Biochemist: The target is a DUF3168 domain-containing protein from Endozoicomonas, with this sequence: MLNPEQQLVSLLVGVLETVCNQVLLGHAASGIEQGLKPPAVLVQLESISELQQQGSRRKDQWLFNLSAVVPTNDQATYALLELSRTIRQALSNDKALSEHCRKLTFSETQFDIAPSQGQLSFADITLTLETVF

The starting design is an 88-residue minibinder: HRSRAGRLSREERAERRLRRRVQGHLMHAALQELERQLAAEEAAAGEEGRREVRRRIARKKRQVYLLFVVHIYSVPPEQFQALLARVV

How does it sit on the target?

Structural biologist: The structures and binding effects here all come from a prediction model, and none is a laboratory measurement. The binder docks mainly through its second helix. At one end, its R59 and R62 meet a polar patch on the target's strands that includes Q110, D112 and D124. In the middle, its Q63, L66 and L67 gather around target L120. Binder Y65, F68, V69, V70 and Y73 cover the target's short helix and loop from G31 to P38. From the first helix, binder R20 forms a salt bridge with target E33.

Biochemist: The first step is R62→F/L66→Y. What do these mutations replace?

Structural biologist: Binder R62 forms salt bridges with target D112 and D124, hydrogen-bonds to S67 and rests on F122. Binder L66 lies against target L120 and F122. The variant is predicted to bind far worse, and the model cannot place it reliably. Losing the charge and crowding a hydrophobic site are both plausible causes, but this step cannot separate them.

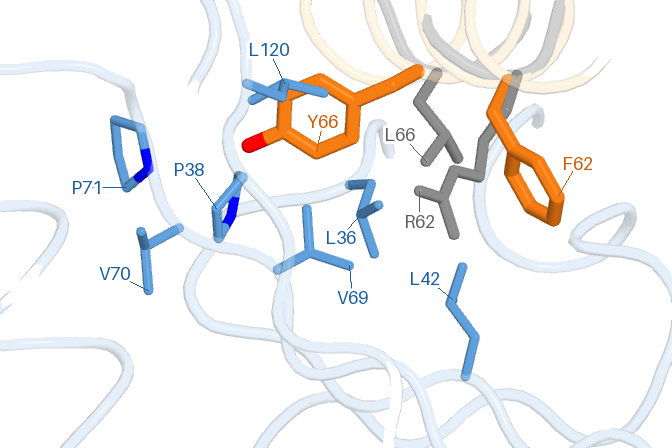
Binder R62→F/L66→Y is overlaid on the earlier pose, with old side chains gray, new ones orange, and target residues including L36, L42 and L120 blue. Only one of the repeated predictions is pictured each time, with dashes for its possible hydrogen bonds; some don't hold up in repeat predictions, and the text doesn't count them.

Biochemist: What about L66→A by itself?

Structural biologist: That trims the leucine touching target L120 and F122 to a methyl group. The calculation strongly disfavors it and gives no dependable binding mode. Alanine probably leaves a gap in the middle of the interface.

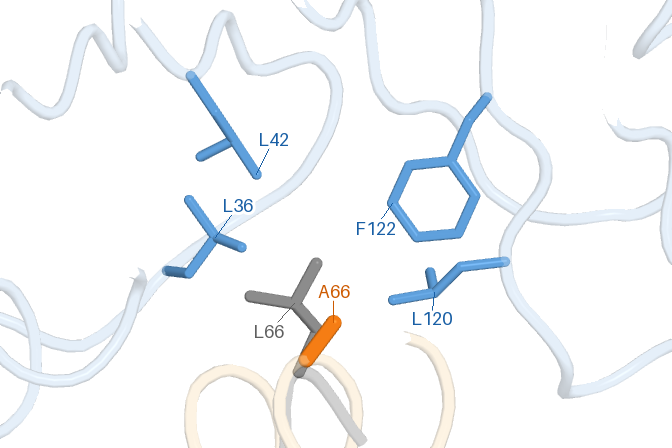
Binder L66→A is shown with target L36, L42, L120 and F122.

Biochemist: How does L67→K/F68→M fare?

Structural biologist: Binder L67 leans on target L120, and binder F68 on target I32. The pair makes a poorer predicted binder, with an uncertain placement. Lysine brings charge to a nonpolar contact, while methionine replaces a flat ring with a flexible chain, and either could be responsible.

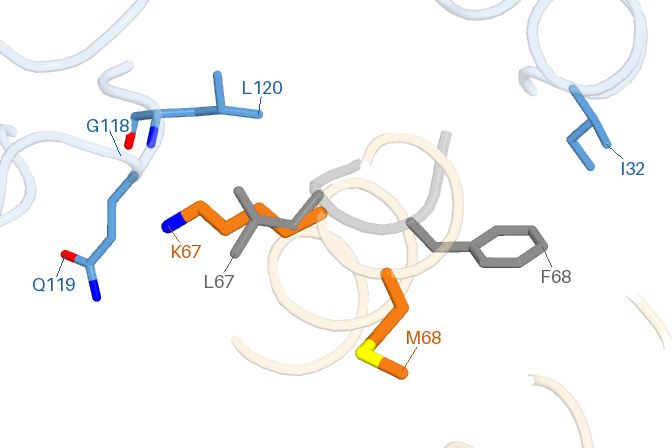
Binder L67→K/F68→M is laid onto the earlier pose beside target I32, Q119 and L120.

Biochemist: V70→I adds just one carbon. What happens?

Structural biologist: The valine sits against target L36 and P38. With isoleucine, the design is less likely to bind, by the model. The new side chain keeps those partners and also reaches target L120, so the contacts alone don't explain the decline.

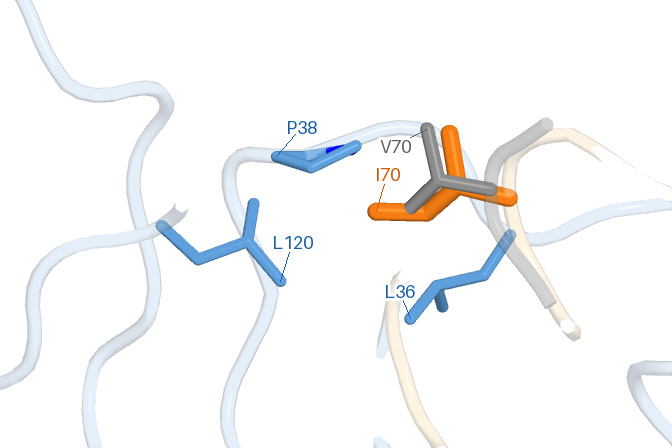
Binder V70→I appears with target L36, P38 and L120.

Biochemist: And L67→R?

Structural biologist: This changes only the leucine resting on target L120. It is predicted to destabilize the complex severely, and no clear docking emerges. A charged group is presumably a poor partner for that leucine on the target.

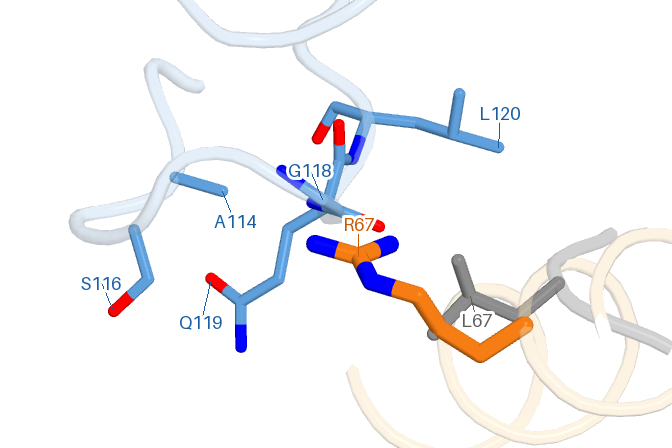
Binder L67→R is overlaid on the earlier pose near target A114, Q119 and L120.

Biochemist: What does R62→V do?

Structural biologist: It removes the arginine that engages target S67, D112, F122 and D124. The result is a much poorer predicted binder, without a trustworthy pose. Valine is short and uncharged, so the likely cost is the reach and charge that suit this acidic patch.

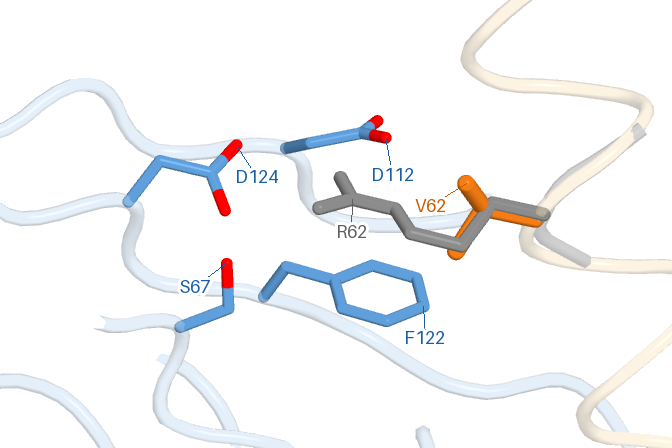
Binder R62→V is set on the earlier pose with target S67, D112, F122 and D124.

Biochemist: Next is Y65→L. How does that compare?

Structural biologist: Binder Y65 lies against target I32. Leucine there is heavily disfavored by the calculation, and its contacts cannot be assigned with confidence. Hydrophobic character alone seems insufficient, and the ring's shape or its hydroxyl may matter.

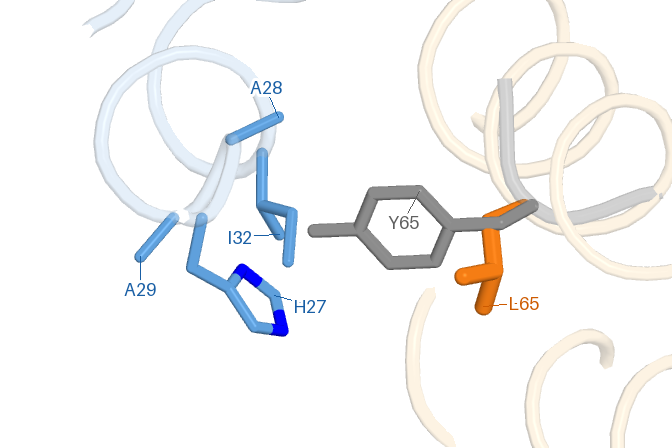
Binder Y65→L is laid onto the earlier pose near target H27, A28 and I32.

Biochemist: What about V70→L?

Structural biologist: This again replaces the valine touching target L36 and P38. The design is predicted to bind far worse and has no reliable placement. Together with the isoleucine result, that suggests a site with little room for anything larger than valine.

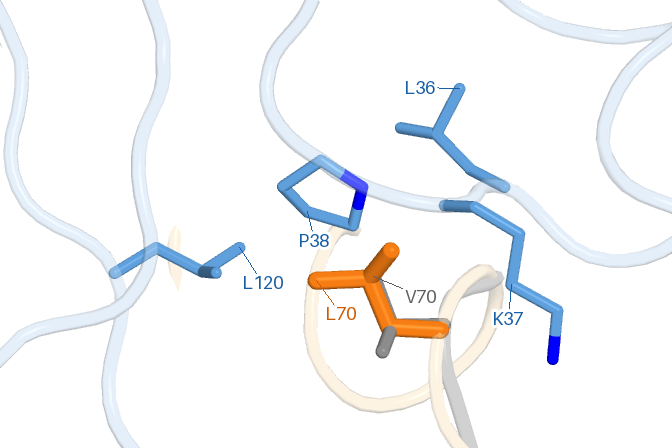
Binder V70→L is overlaid on the earlier pose beside target L36, K37, P38 and L120.

Biochemist: How does the model treat R59→V/L66→N?

Structural biologist: Binder R59 hydrogen-bonds to target Q110 and touches D112, while binder L66 covers target L120 and F122. By the model, this variant is much less likely to bind, and its position is unresolved. Valine cannot make that hydrogen bond, and asparagine puts an amide against a greasy surface. Either or both could account for it.

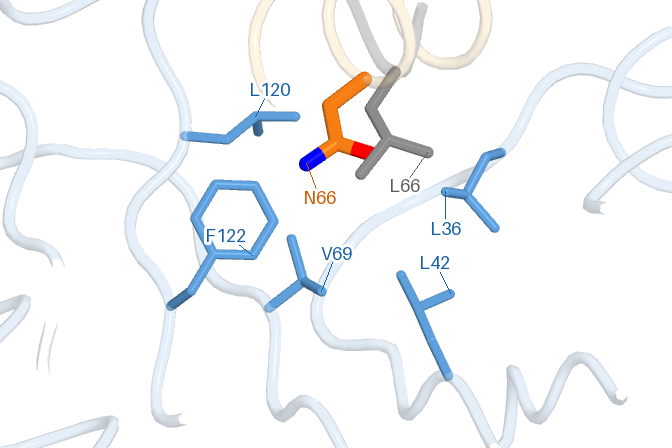
Binder L66→N is set on the earlier pose among target L36, L42, L120 and F122.

Biochemist: And Q63→I?

Structural biologist: The glutamine lies along target Q119 and L120 and hydrogen-bonds to the backbone of L120. Isoleucine is predicted to destabilize the complex greatly, leaving no convincing pose. This position may need a long side chain with a polar tip.

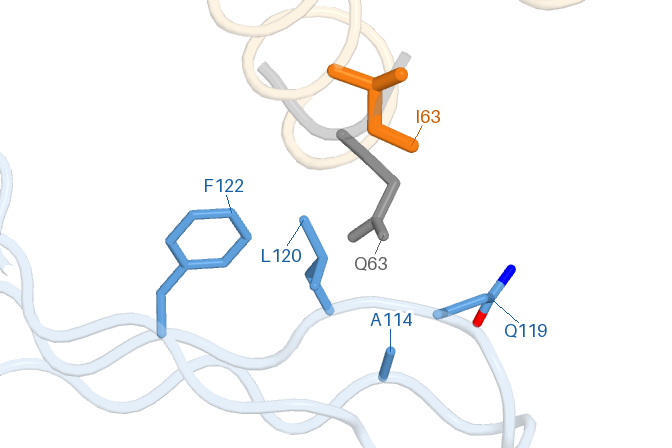
Binder Q63→I is shown with target A114, Q119, L120 and F122.

Biochemist: I72→L swaps one isomer for another. What follows?

Structural biologist: Binder I72 only grazes target I32. The swap is disfavored by the calculation. Leucine also just brushes that residue, but binder F68 loses its contact with target I32, and binder V69 loses target G31. The cost may therefore be indirect, through the seating of its neighbors.

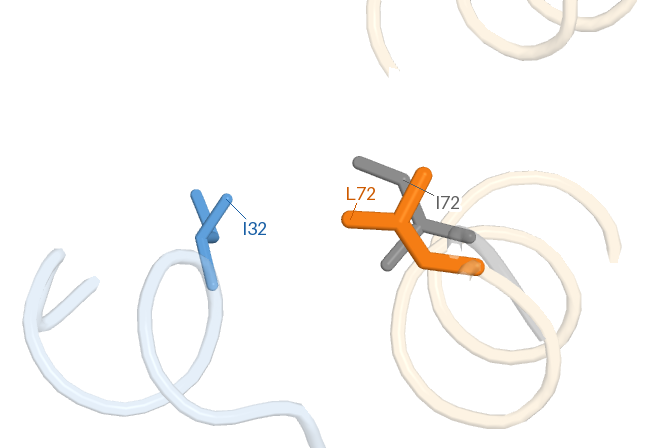
Binder I72→L appears beside target I32.

Biochemist: What happens with V70→K/R86→K?

Structural biologist: Binder V70 nestles against target L36 and P38, whereas R86, on the binder's third helix, hardly reaches target Q117 and Q119. This is a far poorer predicted binder, with no settled docking. A long, charged residue at position 70 is the natural suspect given the other substitutions there, though neither mutation is tested alone.

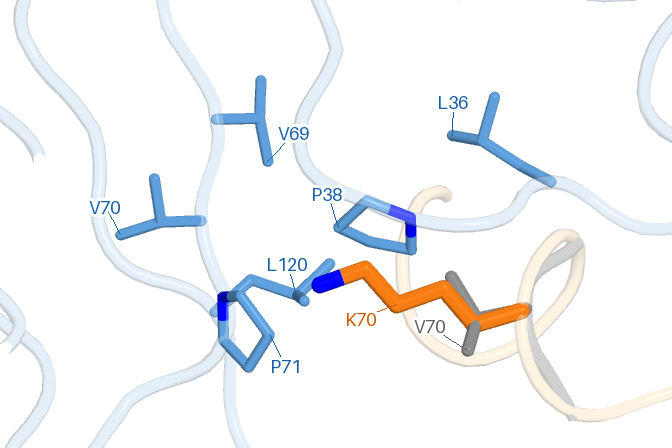
Binder V70→K is laid onto the earlier pose near target L36, P38 and L120.

Biochemist: How about Q63→T?

Structural biologist: It shortens the side chain that reaches target Q119 and L120 while keeping it polar. The design is predicted to bind worse. Threonine finds no consistent partner and the binder shifts, with its R62 losing the salt bridge to target D112 and its V69 leaving target G31. Polarity without length apparently isn't enough.

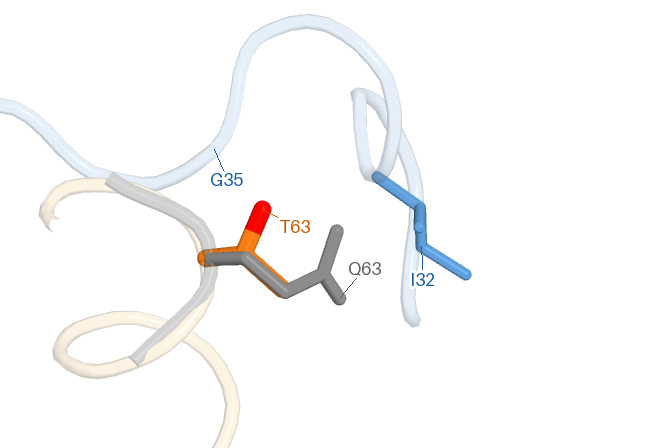
Binder Q63→T is shown with target I32 and G35, with the old binder laid onto the new pose.

Biochemist: What does L67→I give?

Structural biologist: The leucine on target L120 becomes a residue of equal size that branches nearer the backbone. The calculation strongly disfavors it, and no pose is dependable. Side-chain shape seems to matter here, at least with these neighboring residues.

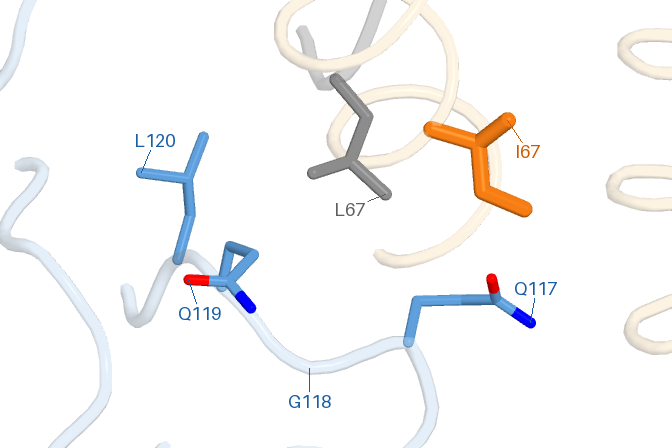
Binder L67→I appears with target Q117, G118, Q119 and L120.

Biochemist: And R62→H/Q63→I together?

Structural biologist: These replace the arginine paired with target D112 and D124 and the glutamine bonded to the backbone of target L120. The model finds the variant far less likely to bind and cannot position it with confidence. Q63→I is already very costly alone, so histidine's share is unknown, although it is shorter than arginine and mostly neutral.

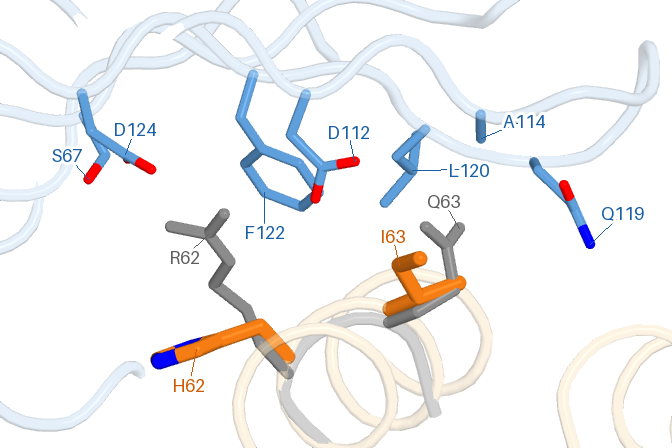
Binder R62→H/Q63→I is overlaid on the earlier pose with target residues including D112, L120, F122 and D124.

Biochemist: What about Q63→R?

Structural biologist: Once more the glutamine touching target Q119 and L120 is replaced, in the still unchanged starting design. This variant is predicted to bind better, and it becomes the best design so far. The pose shifts, and binder R63 forms salt bridges with target D112 and D124 while lying against F122. Binder R62 gives up its salt bridge to target D112 and its packing with F122, and settles against target L42, Q44 and N65. Unlike isoleucine or threonine, arginine has the length and charge to share the acidic patch, which probably explains the gain.

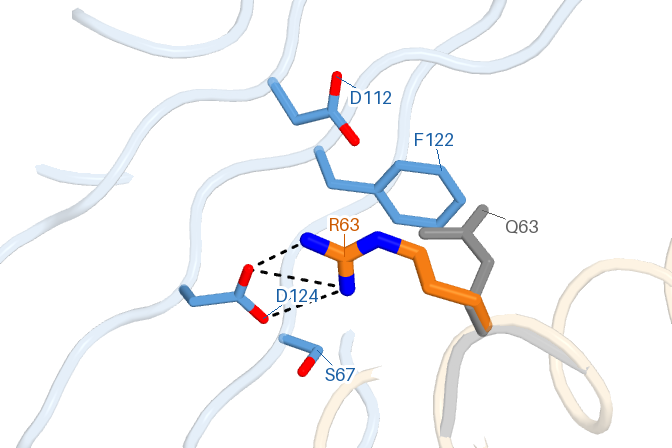
Binder Q63→R is shown with target S67, D112, F122 and D124, with the old binder laid onto the new pose.

Biochemist: With R63 carried forward, how does L67→I/V69→L fare?

Structural biologist: In that design, binder L67 touches target L120. Binder V69 contacts target G31, I32 and L36, and shares a backbone hydrogen bond with L36. The pair is favored by the calculation, and both mutations are kept. Binder I67 reaches target F122 as well as L120, and binder L69 retains the valine's contacts. Binder R63 adds packing against target D112, binder R86 gains a salt bridge to that aspartate, and binder L83 meets target Q119. Meanwhile, binder Y65 loses target L24, and binder Y73 loses target Q34 and G35.

L67→I alone is strongly disfavored in the starting design, so context appears to matter. The pose that comes with R63 may accommodate it, or L69 may compensate, and neither new mutation can be credited separately.

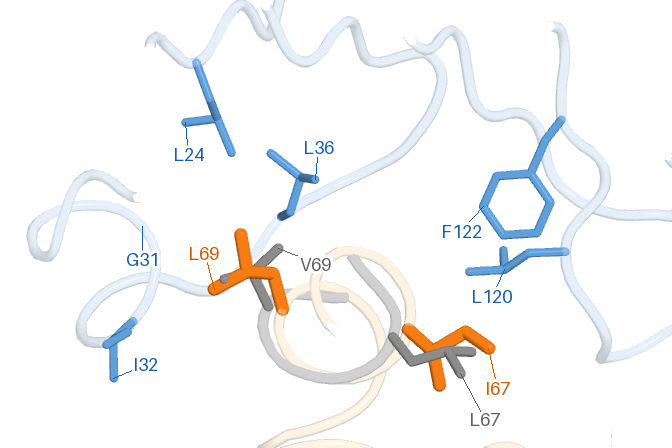
Binder L67→I/V69→L is shown with target L24, G31, I32, L36, L120 and F122.

Biochemist: Which design is best overall?

Structural biologist: The one carrying Q63→R/L67→I/V69→L, which is predicted to bind far better than the start and has a confidently modelled interface. Its sequence is: HRSRAGRLSREERAERRLRRRVQGHLMHAALQELERQLAAEEAAAGEEGRREVRRRIARKKRRVYLIFLVHIYSVPPEQFQALLARVV

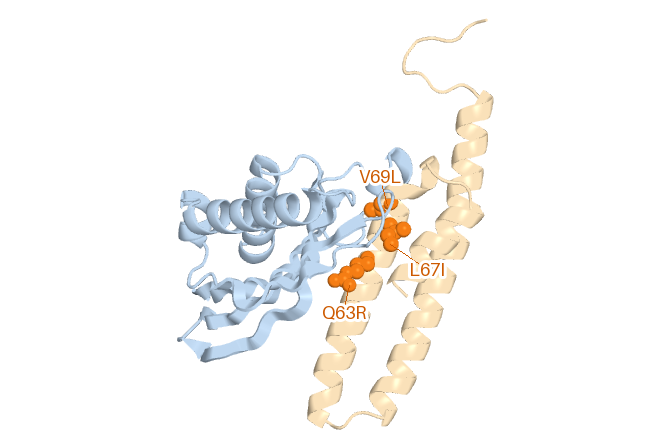
The whole final complex has the target in pale blue and the binder in pale orange, with side chains that differ from the start as orange spheres.

Biochemist: So what does this target want from a binder?

Structural biologist: The predictions favor a helix that pairs positive charge with closely fitted hydrophobic packing. Arginines at binder positions 62 and 63 serve the target's acidic D112 and D124 patch, supported by binder R59 and R86. Leucine at binder 66 covers target L42, V69 and F122. Binder 67 suits an aliphatic residue against target L120, with the choice of leucine or isoleucine depending on context. Around target H27 to P38, the favored binder has aromatic residues at 65, 68 and 73, leucine at 69 with its backbone bond to target L36, and a compact valine at 70.

The predictions argue against removing the charge at binder 62, putting short, branched residues at 63, swapping the ring at 65 for leucine, shrinking 66, charging 67 or enlarging 70. Even an isomer swap at the edge, as at 72, can lower predicted binding, so each mutation is best judged alongside its neighbors.